# Reading a minibinder interface on a flavodoxin-like domain

The target was a flavodoxin-like domain-containing protein from the Asgard group of archaea, and the sequence used may represent just one domain of it.

Target sequence: MIRCKTKTLVLYYSLSGRTKIVAEAIYAVVEKETEAELSELKDFTGDQLDNYDLVFVGAPCHDSDIAKPIKLLLEKIPENPQFKLACFVTHSCSPPEKGDYFASLFEQWVGKCSKTMEEVTTSKNINYVGYFRCMGAPSPAIENFIHTSIITDEKVFKEYVEDARKHPDELDIKNAQEFALKIIKESLS

Starting binder, a 65-residue minibinder with three helices: QLTAKEILEILETEVRNSGSAREILAIFKRALKRVKDEDSPIYKILERQEEAVQPVLDEYYDDVN

Predicted starting complex, target first:
């Protein structure tokens, strides 16, 4: 008896390994339910996406937007692809729910990520099925930049960085896996 | 006529209105050109801020990864 399984790709770009952690968490879920592959962007080309039914694409938020290597991949997707697309993003902002100060920083440094995904998927008529984001620890260079130029108040910075260094944490992993399960359930039905 | 504190407050506002490290680097570079005394406290602060931005840009725009 031949069984047809959904072919799923989890594709990511990661410098510090924070996006890779989330990608691996998503892959652990999708590999149980589908014929799944996990791939880093440098080993992959955009024209290979048509080989899959469902694609999770992951990137850190760089310079207020989806990291450029992933943006370039998305721009190369032909119009009307056959796959469904979900996105996951790691960023170093505190949750906007913590108050107006952090909500302002989130809008400044993360808010464009979801807009970019809406714009690309709309313009290419991609079946866009979900967007997940979570906090990830900043690299040493990013931490120093935040300290010197973004969060210059020493008390605010200390509180921020002690929290940020813990992410992605166990709750972030749980949430990423719940996201993956939701996408699979809705996309396979 | 502006004090060092007032200059830094103006720059902080410009940084908060920016959405890119590249724009922020440009802000600090322009400010450094206007401060003539390289031994002044404000010059040292701006120099540190400028030095902190460049590694971020190198990290974000190194396409070999």
């Amino acid at each position: 008896m031949i069984r047809c399984k959904t072919k799923t790709l989890v594709l990511y770009y990661s410098l510090s390994g924070r996006t890779k952690i989330v990608a691996e968490a998503i892959y652990a879920v999708v590999e149980k339910e589908t014929e799944a592959e996990l791939s880093e962007l440098k080993d992959f080309t955009g024209d290979q996406l048509d080989n899959y039914d469902l694609v999770f694409v992951g990137a850190p938020c760089h310079d207020s937007d989806i990291a450029k290597p992933i943006k370039l991949l998305l721009e190369k997707i032909p119009e009307n692809p056959q796959f469904k697309l979900a996105c996951f993003v790691t960023h170093s902002c505190s949750p906007p729910e913590k108050g107006d100060y952090f909500a302002s920083l989130f809008e400044q440094w993360v808010g464009k990520c979801s807009k970019t995904m809406e714009e690309v998927t709309t313009s290419k008529n991609i079946n866009y099925v979900g967007y997940f984001r979570c906090m990830g620890a900043p690299s040493p260079a990013i931490e120093n930049f935040i300290h010197t130029s973004i969060i210059t108040d020493e008390k605010v910075f200390k509180e921020y960085v002690e929290d940020a260094r813990k992410h992605p944490d166990e709750l972030d992993i749980k949430n990423a896996q719940e996201f993956a399960l939701k996408i699979i359930k809705e996309s396979l039905s | 006529q502006l004090t060092a504190k007032e200059i830094l407050e103006i720059l902080e506002t410009e940084v908060r209105n920016s959405g890119s490290a590249r724009e922020i680097l440009a802000i600090f570079k322009r400010a450094l050109k206007r401060v003539k005394d390289e031994d002044s406290p404000i010059y040292k602060i701006l120099e540190r801020q400028e030095e902190a931005v460049q590694p971020v840009l190198d990290e974000y725009y190194d396409d070999v990864n």

The site on the target included a polar loop (H62, D63 and S64), a helical stretch carrying Y101, L105, Q108 and W109, and another carrying I142, F145, T148 and S149. Binder helix 1 lay against the Q108 region, while helices 2 and 3 shared the F145 region and the polar loop.

All structures and outcomes here were computed, and none was measured. Each round mutated the working design, meaning the best design so far, and was judged against it. Mutations were carried forward only where stated.

## Round 1: E12L

Predicted affinity for the E12L variant went down. Binder E12, in helix 1, had only grazed target T152, and leucine made similarly marginal contacts with T148, S149 and T152. Binder Q49 gained a hydrogen bond to target S149, but binder F28 lost its packing there and the V15 backbone lost its bond to target Q108. The added hydrophobic surface apparently found little to bury itself against.

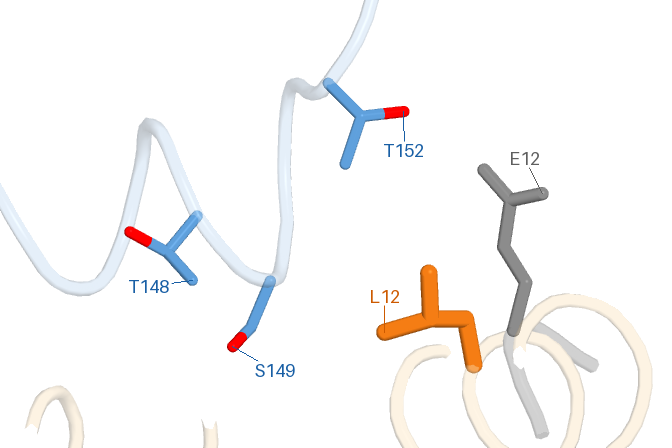
E12L, with the old side chain in gray, the new one in orange, and target T148, S149 and T152 in blue. The close-ups each come from a single predicted structure, whose polar contacts are dashed; a bond that most other predictions lack is treated as absent in the text.

## Round 2: D62G

Per the model, binding after D62G moved upward, and the mutation joined the working design. Binder position 62, in the loop after helix 3, made no lasting target contact as either residue, so the contacts did not explain the gain. Removing a charge or freeing the backbone at the helix end may have helped.

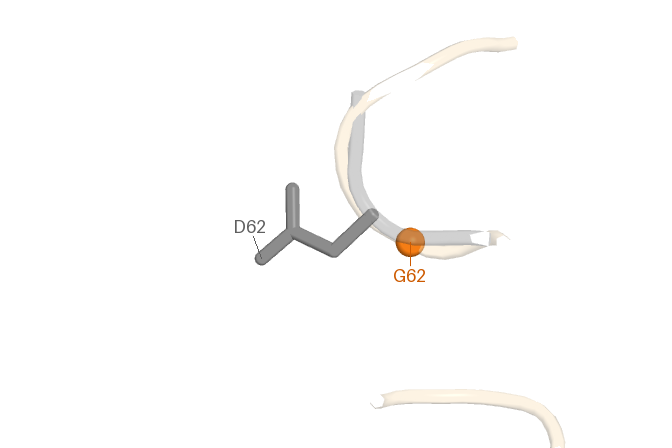
D62G, with no target residue close enough to be drawn.

## Round 3: R48K+P55F

R48K+P55F was expected to make binding weaker. In binder helix 3, lysine gave up the faint contact of R48 with target T148, while F55 settled against target A141, which proline had only brushed. Other contacts formed, but binder A52 moved from target T148 to N144, E59 lost its hydrogen bond to target S139, and Y60 left target D63. This rearrangement may have cost more than it gained, though neither mutation was tested alone.

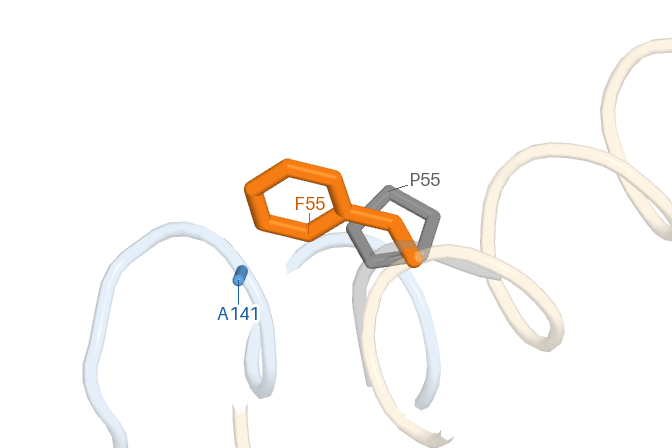
P55F beside target A141.

## Round 4: E59P

With E59P applied, computed binding fell sharply. Binder E59 had hydrogen-bonded to target S139, whereas proline made no stable contact. The binder shifted, and its Y60 lost target H62, D63 and I142, although binder P55 reached target A141 and binder D63 bonded to target S16. Proline lacks the backbone amide hydrogen that a helix uses, so it may have distorted helix 3 besides removing a polar contact.

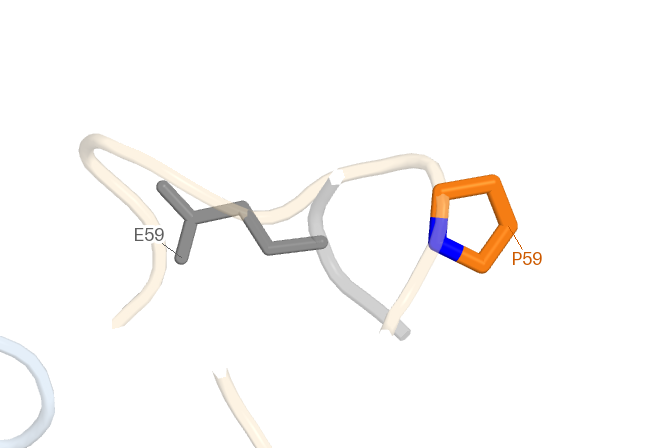
E59P, with the old binder laid onto the new pose and no target residue close enough to be drawn.

## Round 5: R22E

Predicted affinity for the R22E variant dropped steeply. Binder R22, in helix 2, had been just within reach of target D63, and the variant could not be placed reliably on the target. Replacing a positive charge with a negative one near an aspartate plausibly caused repulsion, but there were no trustworthy new contacts to check.

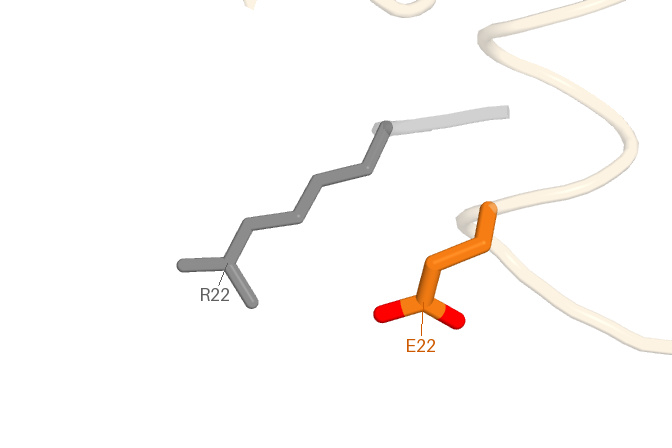
The R22E variant laid onto the earlier design's pose, with no target residue close enough to be drawn.

## Round 6: I24T

Modelled binding rose after I24T, and the mutation was kept alongside D62G. Binder I24, in helix 2, had rested against target W109 and F145, and the smaller threonine retained only F145. Helix 1 also changed its hold: the backbones of V15, R16 and S18 lost their hydrogen bonds to target Q108, while E12, V15 and R16 gained packing against target T152, S149 and Y101, respectively. Less bulk at position 24 may have let the neighboring helix seat more favorably.

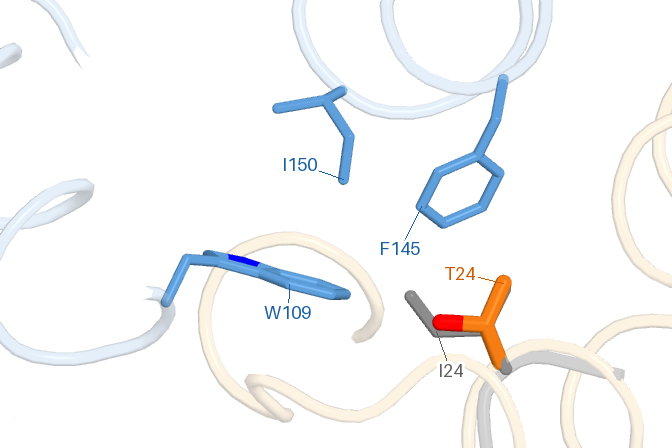
I24T with target W109, F145 and I150.

## Round 7: G19T+A52Q

G19T+A52Q was expected to make binding much weaker. Binder T19, in the loop between helices 1 and 2, kept glycine's backbone hydrogen bond to target S64. In helix 3, Q52 only skimmed target N144 and T148, where alanine had fitted against T148. Backbone bonds to target Q108 returned, while binder E12 lost its hold on target T152. Either larger side chain could have disturbed the fit.

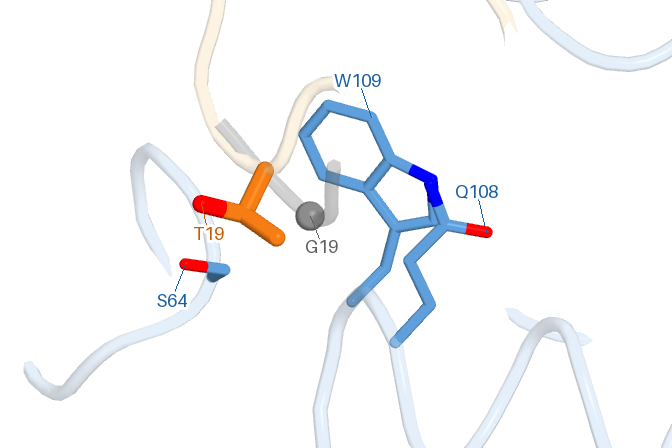
G19T with target S64, Q108 and W109.

## Round 8: Y60Q

When Y60Q was applied, predicted binding went down. Binder Y60, late in helix 3, had spanned target H62, D63 and I142, but glutamine reached only H62. Binder S20 gained a hydrogen bond to target D63. The broad aromatic ring probably bridged the target's loop and helix in a way that a slender polar side chain could not.

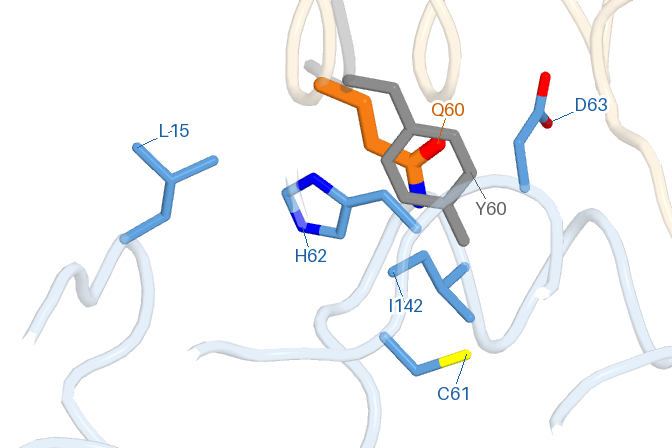
Y60Q with target L15, C61, H62, D63 and I142.

## Round 9: R22N+E59D

Predicted affinity for the R22N+E59D variant fell a long way. Binder N22 formed a hydrogen bond to target D63, which arginine had scarcely reached, and binder D59 preserved the bond to target S139. The contacts therefore did not explain the loss. The missing positive charge at 22 and the shorter reach at 59 were both possible causes, a reminder that hydrogen bonds alone can be a poor guide.

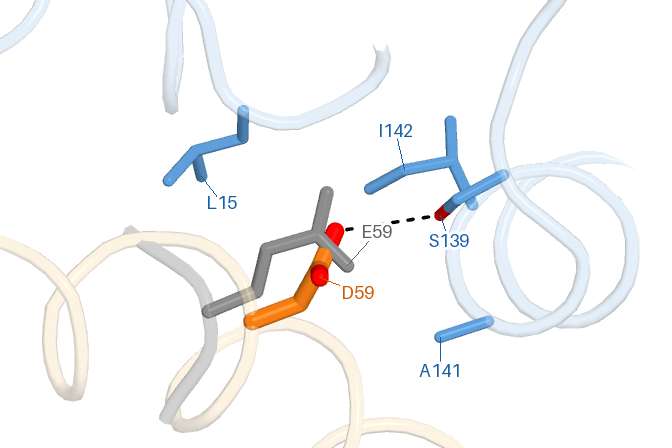
E59D with target L15, S139, A141 and I142.

## Round 10: G19N

Per the model, binding after G19N moved sharply downward. The backbone bond from binder position 19 to target S64 survived. However, helix 1 regained its backbone bonds to target Q108 and lost contacts with target T152 and S149, largely undoing the rearrangement of round 6. This single mutation suggested that the loop needed glycine, either for its small size or for the backbone angles it allows.

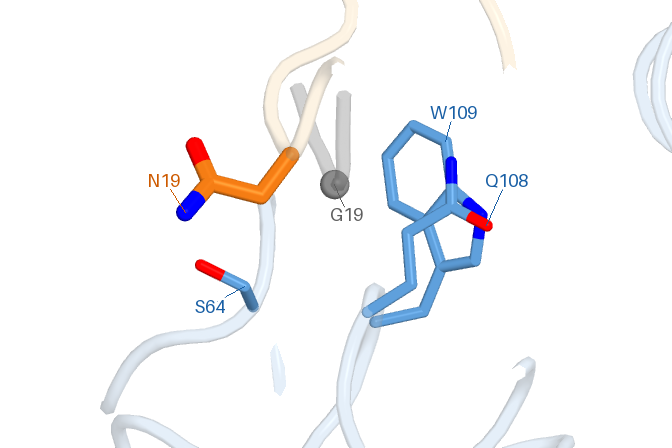
G19N with target S64, Q108 and W109.

## Round 11: G19D+Q49N

There was reason to expect far weaker binding from G19D+Q49N. Binder G19 had bonded to target S64, and Q49, in helix 3, to the backbone of target T148. The variant had no dependable bound arrangement. Losing glycine fitted the earlier pattern, although the shorter amide at 49 might also have fallen short of its partner.

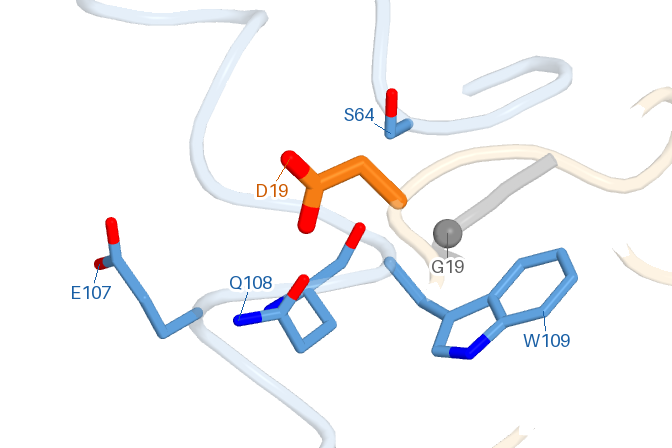
G19D with target S64, E107, Q108 and W109, the variant laid onto the earlier design's pose.

## Round 12: A21S+E59Q

With A21S+E59Q in the binder, computed binding dropped greatly. The backbone of binder A21, in helix 2, had bonded to target D63, and binder E59 to target S139. The variant's placement was too uncertain to read contacts from. Serine added polarity and glutamine removed a charge, but their effects could not be separated.

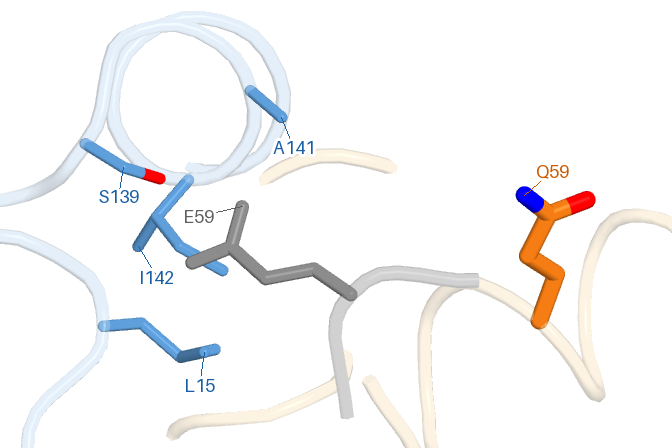
E59Q with target L15, S139, A141 and I142, the variant laid onto the earlier design's pose.

## Round 13: S20F+V56Y

Predicted affinity for the S20F+V56Y variant was much lower. Binder loop residue S20 had lightly touched target D63 and W109, while V56, in helix 3, had nestled against target I142 and F145. No convincing complex emerged. Either aromatic ring may have been too large for the space available, even beside a hydrophobic patch.

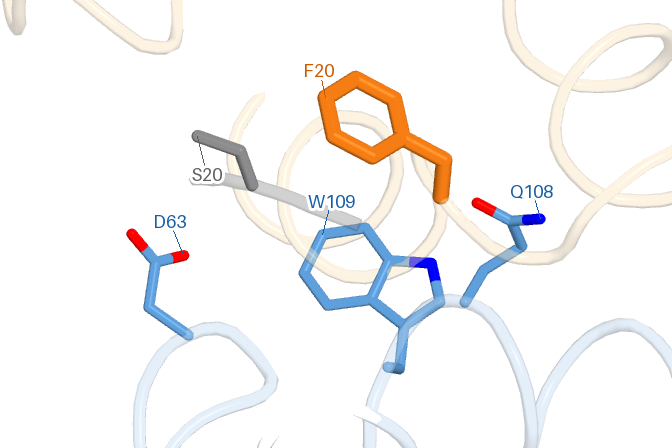
S20F with target D63, Q108 and W109, the variant laid onto the earlier design's pose.

## Round 14: R16M+A52K

Modelled binding after R16M+A52K moved far below that of the working design. Binder R16, in helix 1, had lain across target Y101, L105 and I150, with a backbone bond to W109. Methionine kept only L105. Binder K52 retained target T148 and added N144, while binder F28 lost target S149. Losing arginine's long reach was a plausible cause, though the lysine could have contributed.

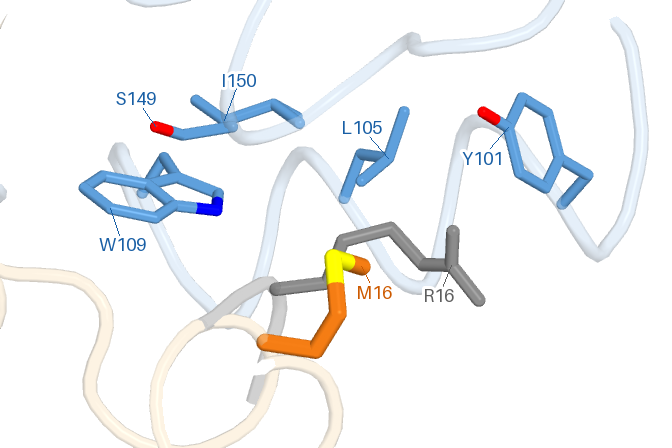
R16M with target Y101, L105, W109, S149 and I150.

## Round 15: N17Y+S20R

N17Y+S20R was expected to weaken binding severely. Binder N17, near the end of helix 1, had made glancing contact with target Q108, as had S20 with target D63 and W109. The model could not settle on a placement for the variant. Both mutations added bulk around the G19 turn, so crowding was a reasonable but unconfirmed explanation.

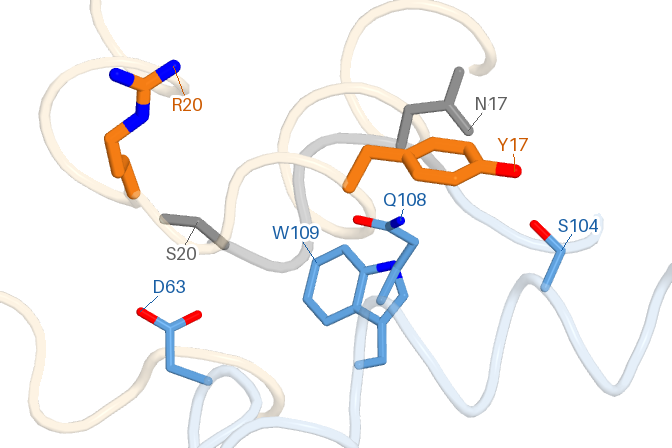
N17Y+S20R with target D63, S104, Q108 and W109, the variant laid onto the earlier design's pose.

## Round 16: V15M+Y60Q

Once V15M+Y60Q was applied, predicted binding fell heavily. Binder Q60 again kept only target H62. In helix 1, M15 exchanged valine's packing against target S149 for a backbone bond to Q108, and binder E12 and R16 lost contacts with target T152 and Y101. Because Y60Q alone had cost less in the same working design, methionine probably added a penalty of its own.

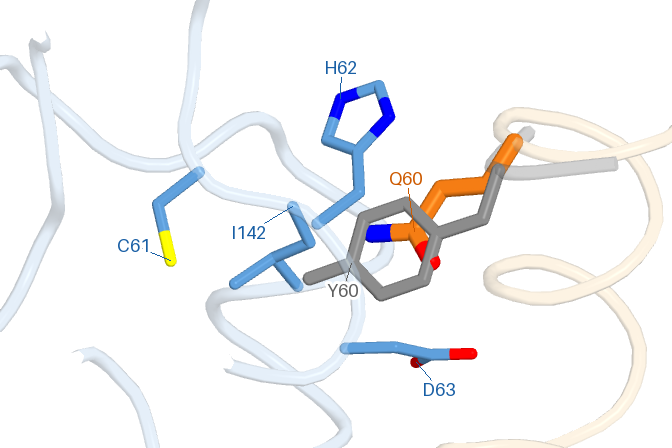
Y60Q with target C61, H62, D63 and I142.

## Round 17: F28L+Y61H

Predicted affinity for the F28L+Y61H variant decreased. Binder F28, in helix 2, had leaned on target S149, while Y61, in helix 3, had hydrogen-bonded to target D63 and lain against it and K68. Neither replacement held a lasting contact, and binder Y60 also lost target I142. The smaller side chains seemed unable to span the gaps, though each one's share of the loss was unknown.

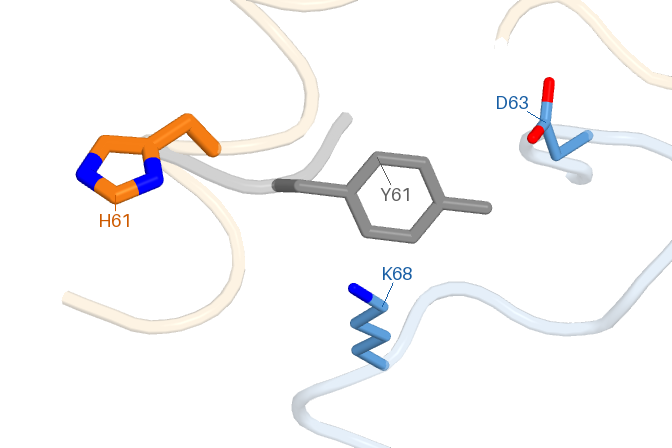
Y61H with target D63 and K68.

## Round 18: A21L+I42L

Per the model, binding after A21L+I42L moved upward, and both mutations were kept. Binder L21 preserved the backbone bond to target D63 and added packing against D63, W109 and F145. Binder position 42, in helix 3, had no persistent target contact before or after. Leucine filling space beside the aromatic rings was the likelier explanation, but no variant isolated it.

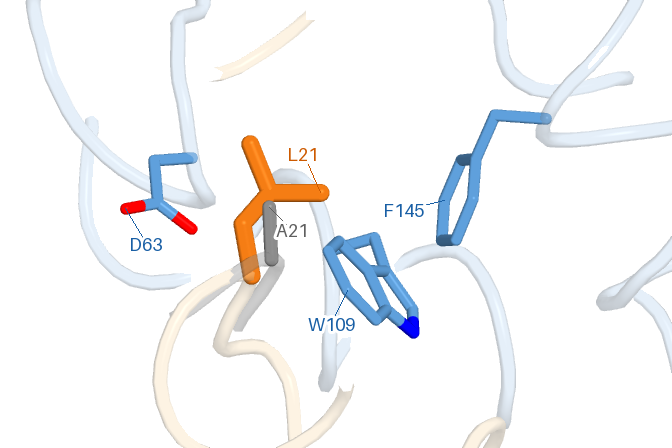
A21L with target D63, W109 and F145.

## The final design

The best design overall carried A21L+I24T+I42L+D62G. It was predicted to bind far better than the starting binder, and its interface was modelled with confidence.

Final sequence: QLTAKEILEILETEVRNSGSLRETLAIFKRALKRVKDEDSPLYKILERQEEAVQPVLDEYYGDVN

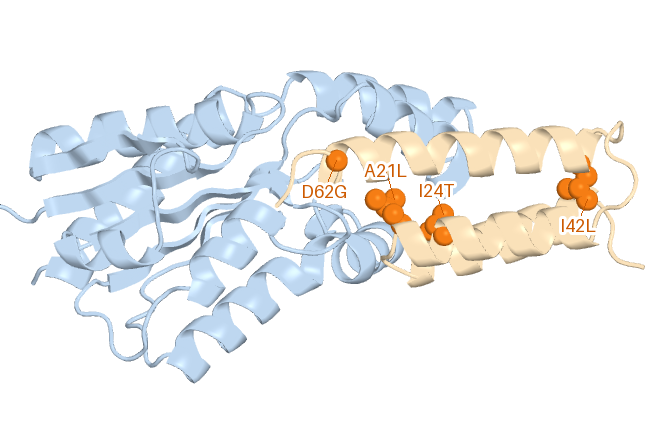
The whole final complex, with the target in pale blue, the binder in pale orange, and side chains that differ from the start as orange spheres.

## What this target wants from a binder

Around target W109 and F145, the predictions favored moderately sized binder side chains: leucine at 21 (tested only with I42L), threonine over isoleucine at 24, and the original valines at 53 and 56. At the target's polar loop, they favored glycine at binder position 19 and tyrosine at 60, with Y61 reaching target D63 and K68.

Around this center, the favored design kept long polar side chains: binder E12 at target T152, R16 across Y101, L105 and I150, Q49 at T148, and E59 at S139. It also kept a positive R22 near target D63, an aromatic F28 at S149 and a small A52 at T148. Support for binder positions 16, 28, 49, 52, 56 and 61 came only from contacts and paired mutations, and V53 was never varied.

The predictions argued against replacing binder G19, placing an acid at 22, putting proline at 59 or trading the ring at 60 for glutamine. Less certainly, they disfavored added bulk at 15, 17, 20, 52 and 56. They also gave no reason to pursue backbone bonds to target Q108, which repeatedly returned at the expense of helix 1 packing.